# Reshaping a nanobody against the toxin CcdB

The nanobody covers a surface of the bacterial toxin CcdB where largely hydrophobic strands lie beside loops and short helical stretches bearing polar and acidic side chains.

Target sequence: MAQFDLYRNPNPETNTYIPYLLDVQADLLDVLATRVVAPLYTLESISKPLRYLNPVLEINGERLVLSTAELAAVSAGILAEPVGNVQRYRDEVIAALDFTFTGI

Starting nanobody: DVQLVESGGGLVQAGGSLRLSCAASGFTISEYLMYWGRQAPGKGREWVSGITGFSGLEAYAKSVKGRFTISRDNAKNTLYLQMNNLKPEDTALYYCARLDLAENLKSYWGQGTQVTVSS

Structure prediction before any mutation:
């Protein structure tokens, strides 16, 4: 597992509008039993436009909204095989995390 | 103890409106992703609408967008679903739920409130 790896949401009640979890944890921390993840929402389900906090990523033709305000540590054991990696969005993701923590 | 108690269901004519309430105890609803789901007789569960923790972003299933509005009152620790222009296909047991990302994406839900829409 690596930073910016993409995982399916294992919760069947919510995975239709939160299809993925994004691993935002640094690779150096691979030895931990948990990963810090943020949810990705389908853009079509979201009612209002987002500003700086919630970058929009396009993955396999699907537009998704990242919520960096909802970070959580999850057991690595609930994450199945990664289904992709979005390192190409590193700058946007890091900027949103910076804004979440610093307000700048 | 996490507890969710739904109310406000009932029988309503097509085109009518209902407002569902979900009183939460044991946690602060503004800190969690909260959602409404429903289950019609003979069908699987369907996600209806959700609201994110803190930021309060609202999300809607395609079938209810424009007709249903999710909201919360943080002072009362209560989640709402305003349902307008109700249709017979909206007939279902409606339940509110909390998605707990930090507990491995586990959902906690109430017992539900019945909504029946007559033609």
């Amino acid at each position: 597992m690596a930073q910016f790896d993409l995982y399916r949401n294992p919760n069947p009640e919510t995975n239709t509008y939160i299809p993925y979890l994004l691993d935002v944890q640094a690779d150096l921390l691979d030895v931990l039993a948990t990963r810090v993840v943020a949810p990705l929402y389908t853009l079509e389900s979201i009612s209002k436009p987002l500003r700086y906090l919630n970058p929009v990523l396009e993955i396999n033709g699907e537009r998704l909204v990242l919520s960096t305000a909802e970070l959580a540590a999850v057991s690595a054991g609930i994450l199945a095989e990664p289904v992709g990696n979005v390192q190409r969005y590193r700058d946007e993701v890091i900027a949103a995390l910076d804004f979440t923590f610093t307000g700048i | 103890d996490v507890q969710l108690v739904e109310s406000g269901g009932g029988l309503v004519q097509a085109g009518g409106s209902l407002r569902l309430s979900c009183a939460a105890s044991g946690f602060t609803i503004s800190e969690y992703l909260m959602y409404w789901g429903r289950q019609a007789p003979g069908k699987g569960r369907e996600w209806v609408s959700g609201i994110t923790g803190f930021s309060g972003l609202e999300a809607y299933a395609k079938s209810v967008k424009g007709r249903f509005t999710i909201s919360r009152d943080n002072a009362k620790n209560t989640l709402y679903l305003q349902m307008n222009n109700l249709k017979p296909e909206d007939t279902a047991l409606y339940y509110c739920a909390r998605l707990d990302l930090a507990e491995n994406l586990k959902s906690y839900w109430g017992q539900g409130t019945q909504v029946t829409v007559s033609s």

Numbering is sequential along each chain, without an antibody scheme. The nanobody's binding loops CDR1 and CDR2 meet target Tyr41, and CDR2 also reaches target Glu70. CDR3 lies across target Pro10, Leu21 and Ile78, while framework residues engage target Glu13, Tyr17 and Ser45.

All structures and outcomes here come from computational prediction, not measurement. Each candidate is built on, and compared with, the running best, initially the starting nanobody.

## Candidate 1

With p.Leu33Trp and p.Leu57Met, the nanobody ranks far worse. Its Leu33 originally rests against target Tyr41, and its Leu57 grazes target Asn54. The variant cannot be placed reliably, so crowding by tryptophan is only a possibility.

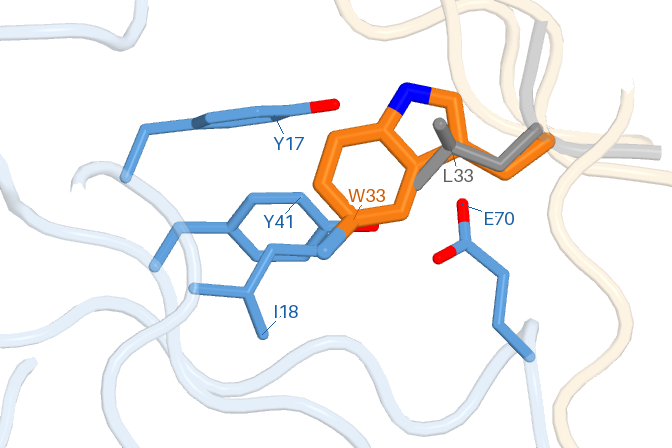
Replacement p.Leu33Trp, with the old side chain gray, the new one orange, and target residues including Tyr41 and Glu70 blue. Dashes in these pictures mark polar contacts in a single prediction; the discussion ignores those that don't recur across predictions.

## Candidate 2

The pair p.Leu57Ile and p.Leu105Gly is predicted to be very harmful. Binder Leu105 normally nestles against target Pro10 and Leu21. Glycine would remove that hydrophobic contact, though no dependable model emerges and either replacement could contribute.

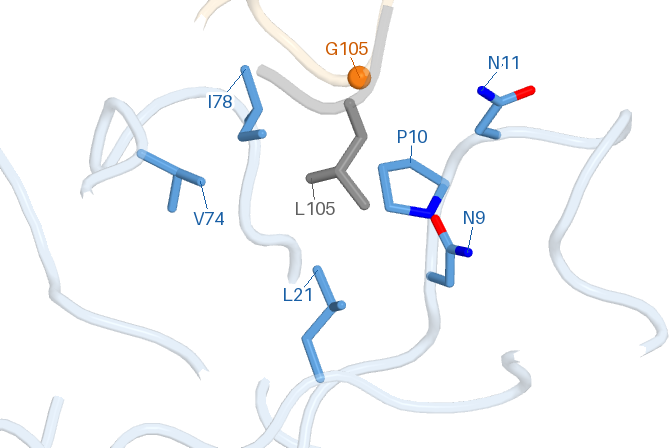
Replacement p.Leu105Gly beside target Pro10, Asn11 and Leu21.

## Candidate 3

With p.Tyr35Arg and p.Gly50Ser, predicted affinity decreases sharply. In the running best, binder Tyr35 hydrogen-bonds to target Glu13, and binder Gly50 skims target Tyr17. Arginine might seem suited to a nearby glutamate, but this complex is too uncertain to interpret.

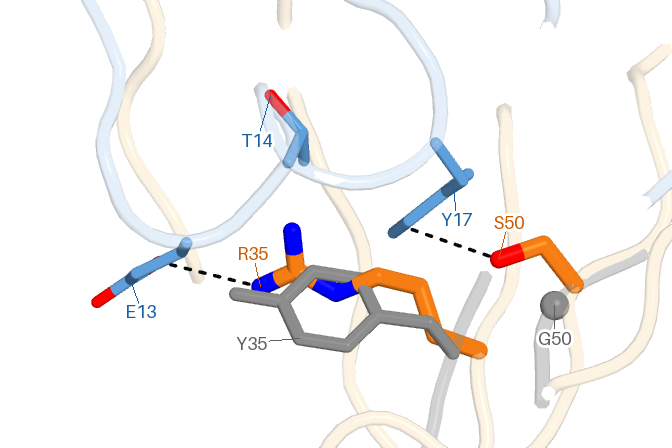
Replacements p.Tyr35Arg and p.Gly50Ser near target Glu13, Thr14 and Tyr17.

## Candidate 4

Combining p.Gly50Tyr and p.Gly53Lys is expected to give a much weaker binder. The glycines lightly brush target Tyr17 and Glu70, respectively. Tyrosine may not fit, although there is no trustworthy structure to confirm this.

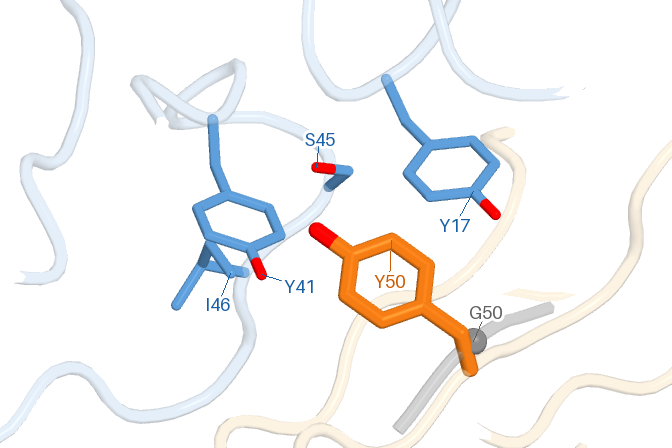
Replacement p.Gly50Tyr among target Tyr17, Tyr41 and Ile46.

## Candidate 5

The candidate carrying p.Thr52Arg and p.Asn104Ile ranks worse. Arginine adds a salt bridge to target Glu70 and a hydrogen bond to target Ser67. Isoleucine trades a hydrogen bond to the backbone of target Ser75 for wider hydrophobic contact. These apparent gains leave the decline unexplained.

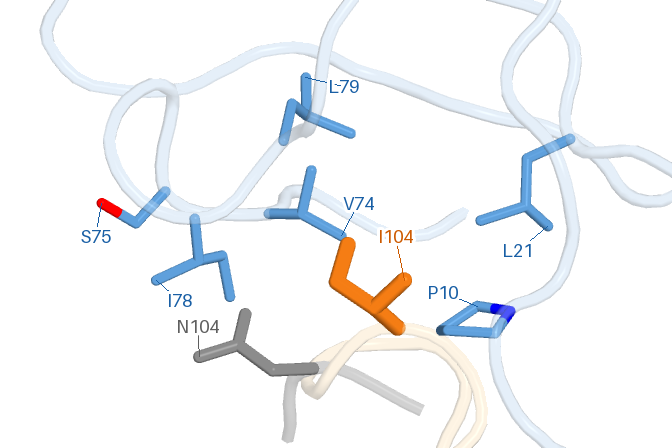
Replacement p.Asn104Ile near target Val74, Ser75 and Ile78.

## Candidate 6

Together, p.Leu101Phe and p.Leu105Phe are predicted to be harmless, ranking about the same, and are not kept. Binder Phe101 additionally reaches target Pro39, and binder Phe105 reaches target Val74 and Ile78. The surface seems to accept these rings without rewarding them.

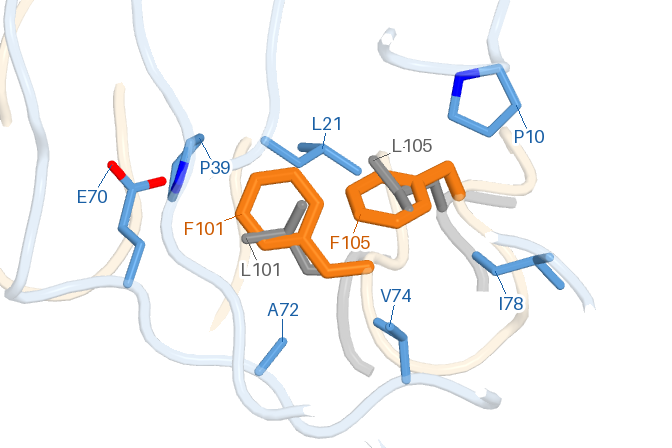
Replacements p.Leu101Phe and p.Leu105Phe with target Pro39, Val74 and Ile78.

## Candidate 7

With p.Ala102Leu and p.Asn104Ser, the design ranks far worse. Binder Ala102 only just reaches target Ala72 and Ala73, where leucine might be cramped. Serine might fall short of asparagine's bond to target Ser75. Without a reliable model, both ideas remain guesses.

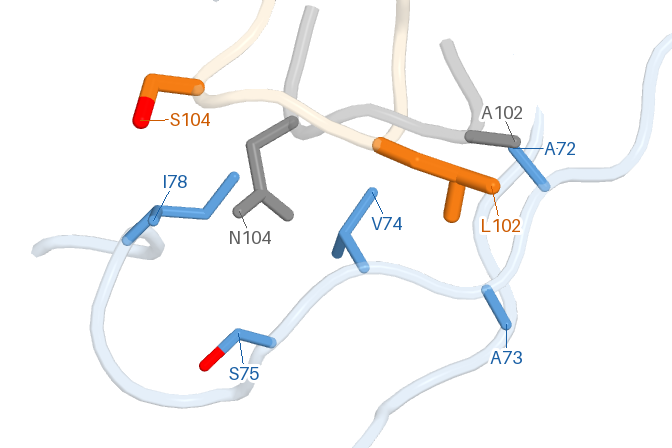
Replacements p.Ala102Leu and p.Asn104Ser beside target Ala72, Ala73 and Ser75.

## Candidate 8

With p.Gly53Lys and p.Leu105Phe, predicted affinity increases, making this the running best. Lysine lies against target Glu70, plausibly suiting its negative charge. Phenylalanine adds contact with target Asn9 and Ile18, while binder Asn104 gains target Pro10 but loses its bond to target Ser75. Neither replacement can be credited alone.

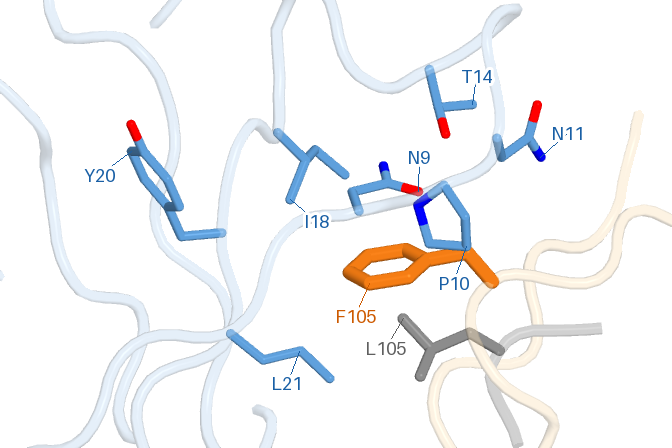
Replacement p.Leu105Phe among target Asn9, Pro10, Ile18 and Leu21.

## Candidate 9

Introducing p.Tyr35Ile and p.Thr52His is predicted to be severely harmful. Isoleucine cannot reproduce tyrosine's hydrogen bond to target Glu13, and histidine adds bulk where threonine meets target Tyr41 and Glu70. Either could matter, but the new arrangement is unresolved.

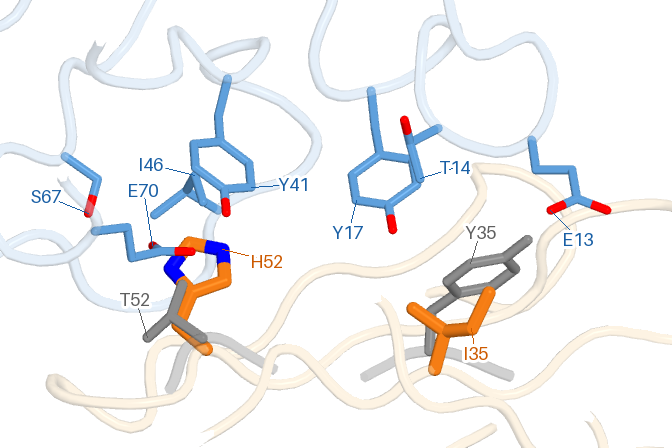
Replacements p.Tyr35Ile and p.Thr52His near target Glu13, Tyr41 and Glu70.

## Candidate 10

A nanobody with p.Thr52Ser and p.Phe105Leu is expected to be a stronger binder and becomes the running best. Serine keeps contact with target Glu70 but releases target Tyr41, and the restored leucine touches less than phenylalanine. Binder Leu101, however, gains target Glu70 and Ala72, suggesting that smaller side chains let the loops settle.

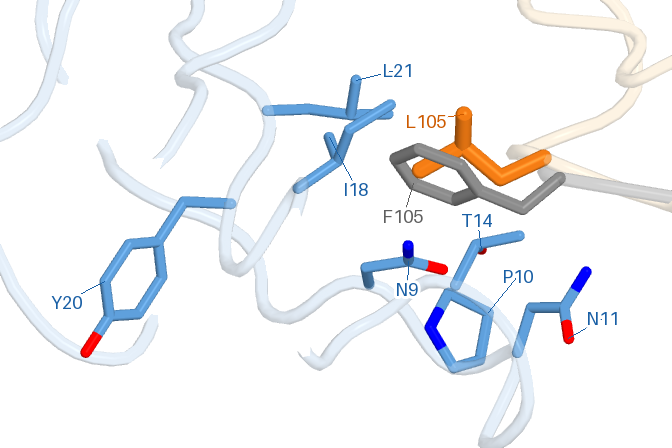
Replacement p.Phe105Leu beside target Asn9, Asn11 and Leu21.

## Candidate 11

With p.Lys53Gly and p.Ser107Thr, predicted affinity decreases greatly. Glycine preserves the backbone hydrogen bond to target Glu70 but loses lysine's packing there, and binder Leu101 also leaves that glutamate. Threonine retains serine's bond to target Asn11, although its extra methyl group could still carry a cost.

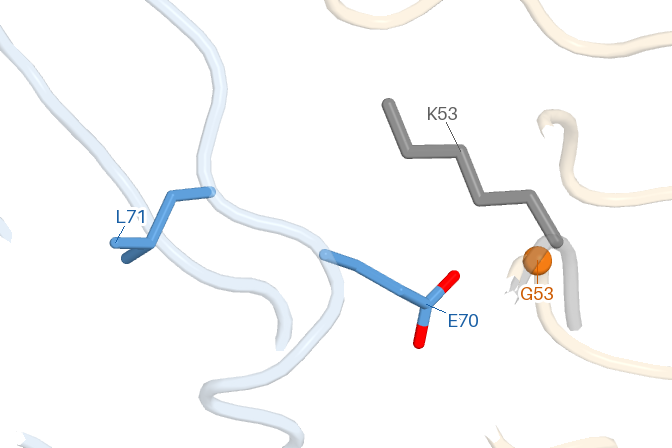
Replacement p.Lys53Gly beside target Glu70 and Leu71.

## Candidate 12

The combination of p.Ser52Ala and p.Leu101Phe ranks worse. Alanine still touches target Glu70, but phenylalanine gives up that contact and binder Lys53 loses its backbone bond there. Binder Leu33 also parts from target Tyr41, so a looser fit around this patch may be responsible.

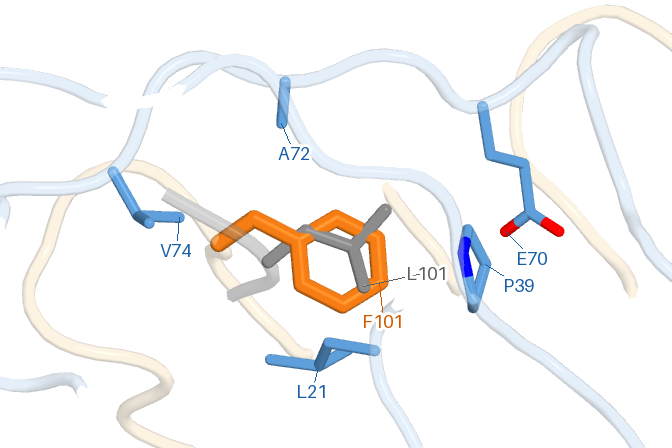
Replacement p.Leu101Phe near target Pro39, Glu70 and Ala72.

## Candidate 13

With p.Tyr35Gln and p.Asn104Met, predicted affinity is essentially unchanged, and the running best stays. Glutamine bonds to target Tyr17 instead of Glu13, which also loses binder Tyr95. Methionine gives up a bond to the backbone of target Ile78 but reaches target Leu21, Val74 and Leu79. Hydrophobic gains may offset polar losses.

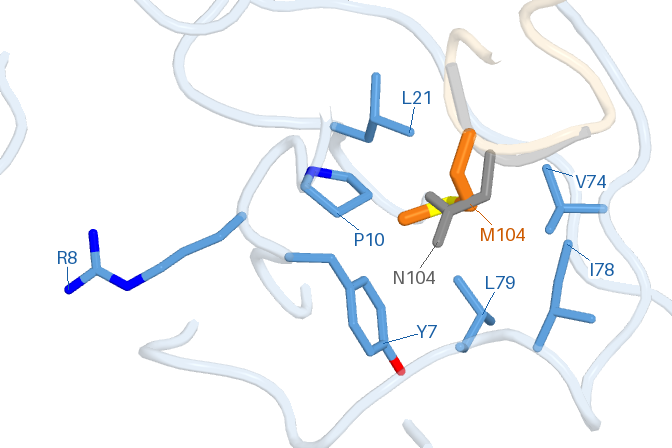
Replacement p.Asn104Met among target Leu21, Val74, Ile78 and Leu79.

## Candidate 14

Pairing p.Lys53Thr with p.Leu101His is expected to yield a far weaker binder. Threonine bonds to the backbone of target Ala69, while the bond to target Glu70 disappears. Histidine keeps only target Ala72, perhaps suiting this site less than leucine. Farther away, binder Tyr35 loses its bond to target Glu13.

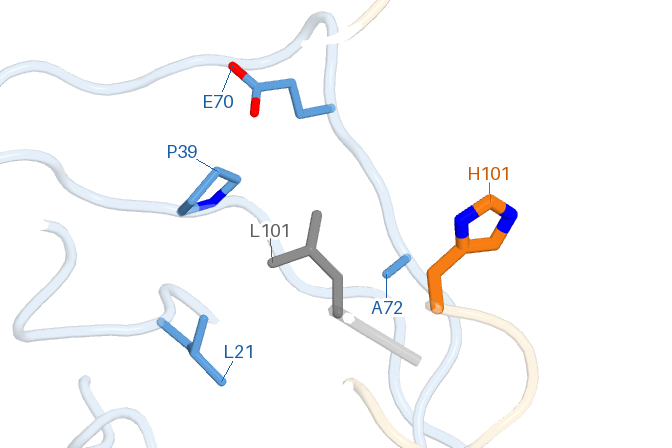
Replacement p.Leu101His near target Pro39, Glu70 and Ala72.

## Candidate 15

Jointly, p.Leu33Pro and p.Lys53Gly are predicted to be harmless but no better, and are not kept. Packing against target Tyr41 and Glu70 dwindles at these positions. In possible compensation, binder Phe54 reaches target Glu70 and binder Lys62 forms a salt bridge with target Glu44. Binder Lys53 thus appears dispensable in some settings.

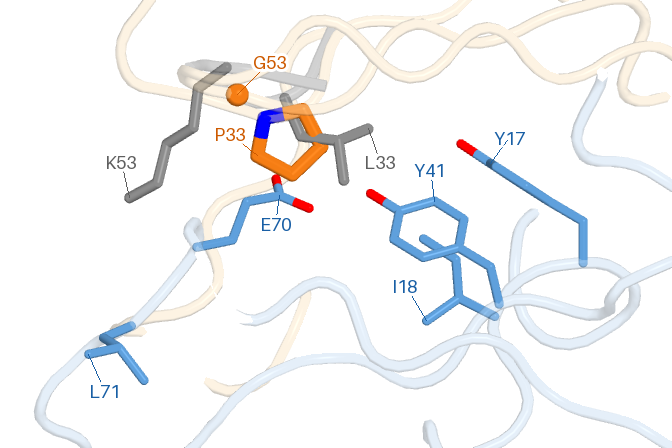
Replacements p.Leu33Pro and p.Lys53Gly with target Tyr41, Glu70 and Leu71.

## Candidate 16

Together, p.Leu33Asn and p.Ser52Gly are predicted to be helpful, and both are kept. Where leucine simply touches target Tyr41, asparagine hydrogen-bonds to it and to target Glu70. Glycine makes little contact but may leave room for binder Ser55, which now bonds to that glutamate. These gains seem to outweigh losing binder Lys53's backbone bond there and binder Leu101's contact with target Ala72.

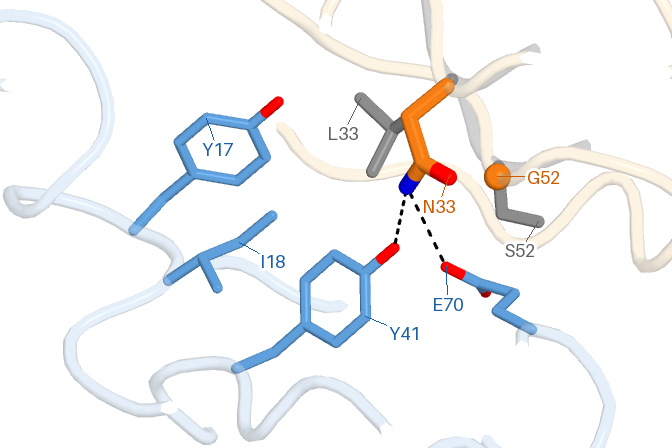
Replacements p.Leu33Asn and p.Ser52Gly beside target Tyr41 and Glu70.

## What CcdB wants from a binder

Candidate 16 is the overall best and ranks far better than the start, with a confidently modelled interface. Its net replacements are p.Leu33Asn, p.Thr52Gly and p.Gly53Lys.

Final sequence: DVQLVESGGGLVQAGGSLRLSCAASGFTISEYNMYWGRQAPGKGREWVSGIGKFSGLEAYAKSVKGRFTISRDNAKNTLYLQMNNLKPEDTALYYCARLDLAENLKSYWGQGTQVTVSS

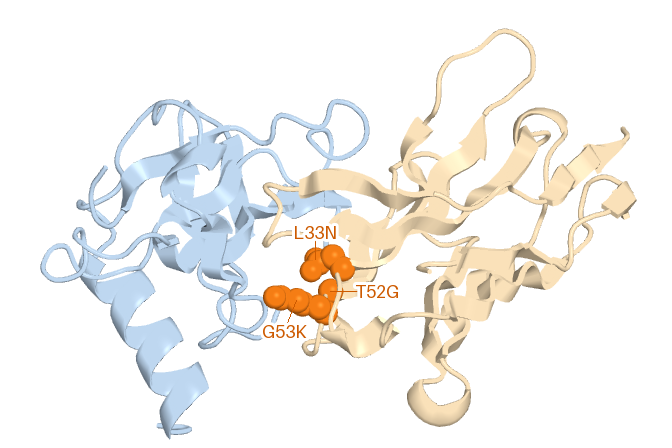
The final complex, with CcdB pale blue, the nanobody pale orange, and side chains differing from the start as orange spheres.

Around target Tyr41 and Glu70, the predictions favor polar partners, namely binder Asn33, Lys53 and Ser55, with a small residue at position 52. At target Glu13, the favored design supplies a positive charge from binder Arg45 and hydrogen bonds from binder Tyr35, Tyr95 and Trp109. Binder Trp47 covers target Tyr17, while binder Glu58 and Tyr60 pair their backbones with target Ser47 and Ser45.

In CDR3, the predictions favor moderately sized hydrophobic residues: Leu101 against target Pro39, and Leu105 against target Leu21. Binder Asn104 and Ser107 add hydrogen bonds to the target's Ile78 backbone and Asn11.

They disfavor combinations that enlarge binder Gly50 or Ala102, put tryptophan at 33 or bulk at 52, or strip the side chain from 105. Because replacements come in pairs, these preferences are inferences, and extra contacts alone do not ensure higher predicted affinity.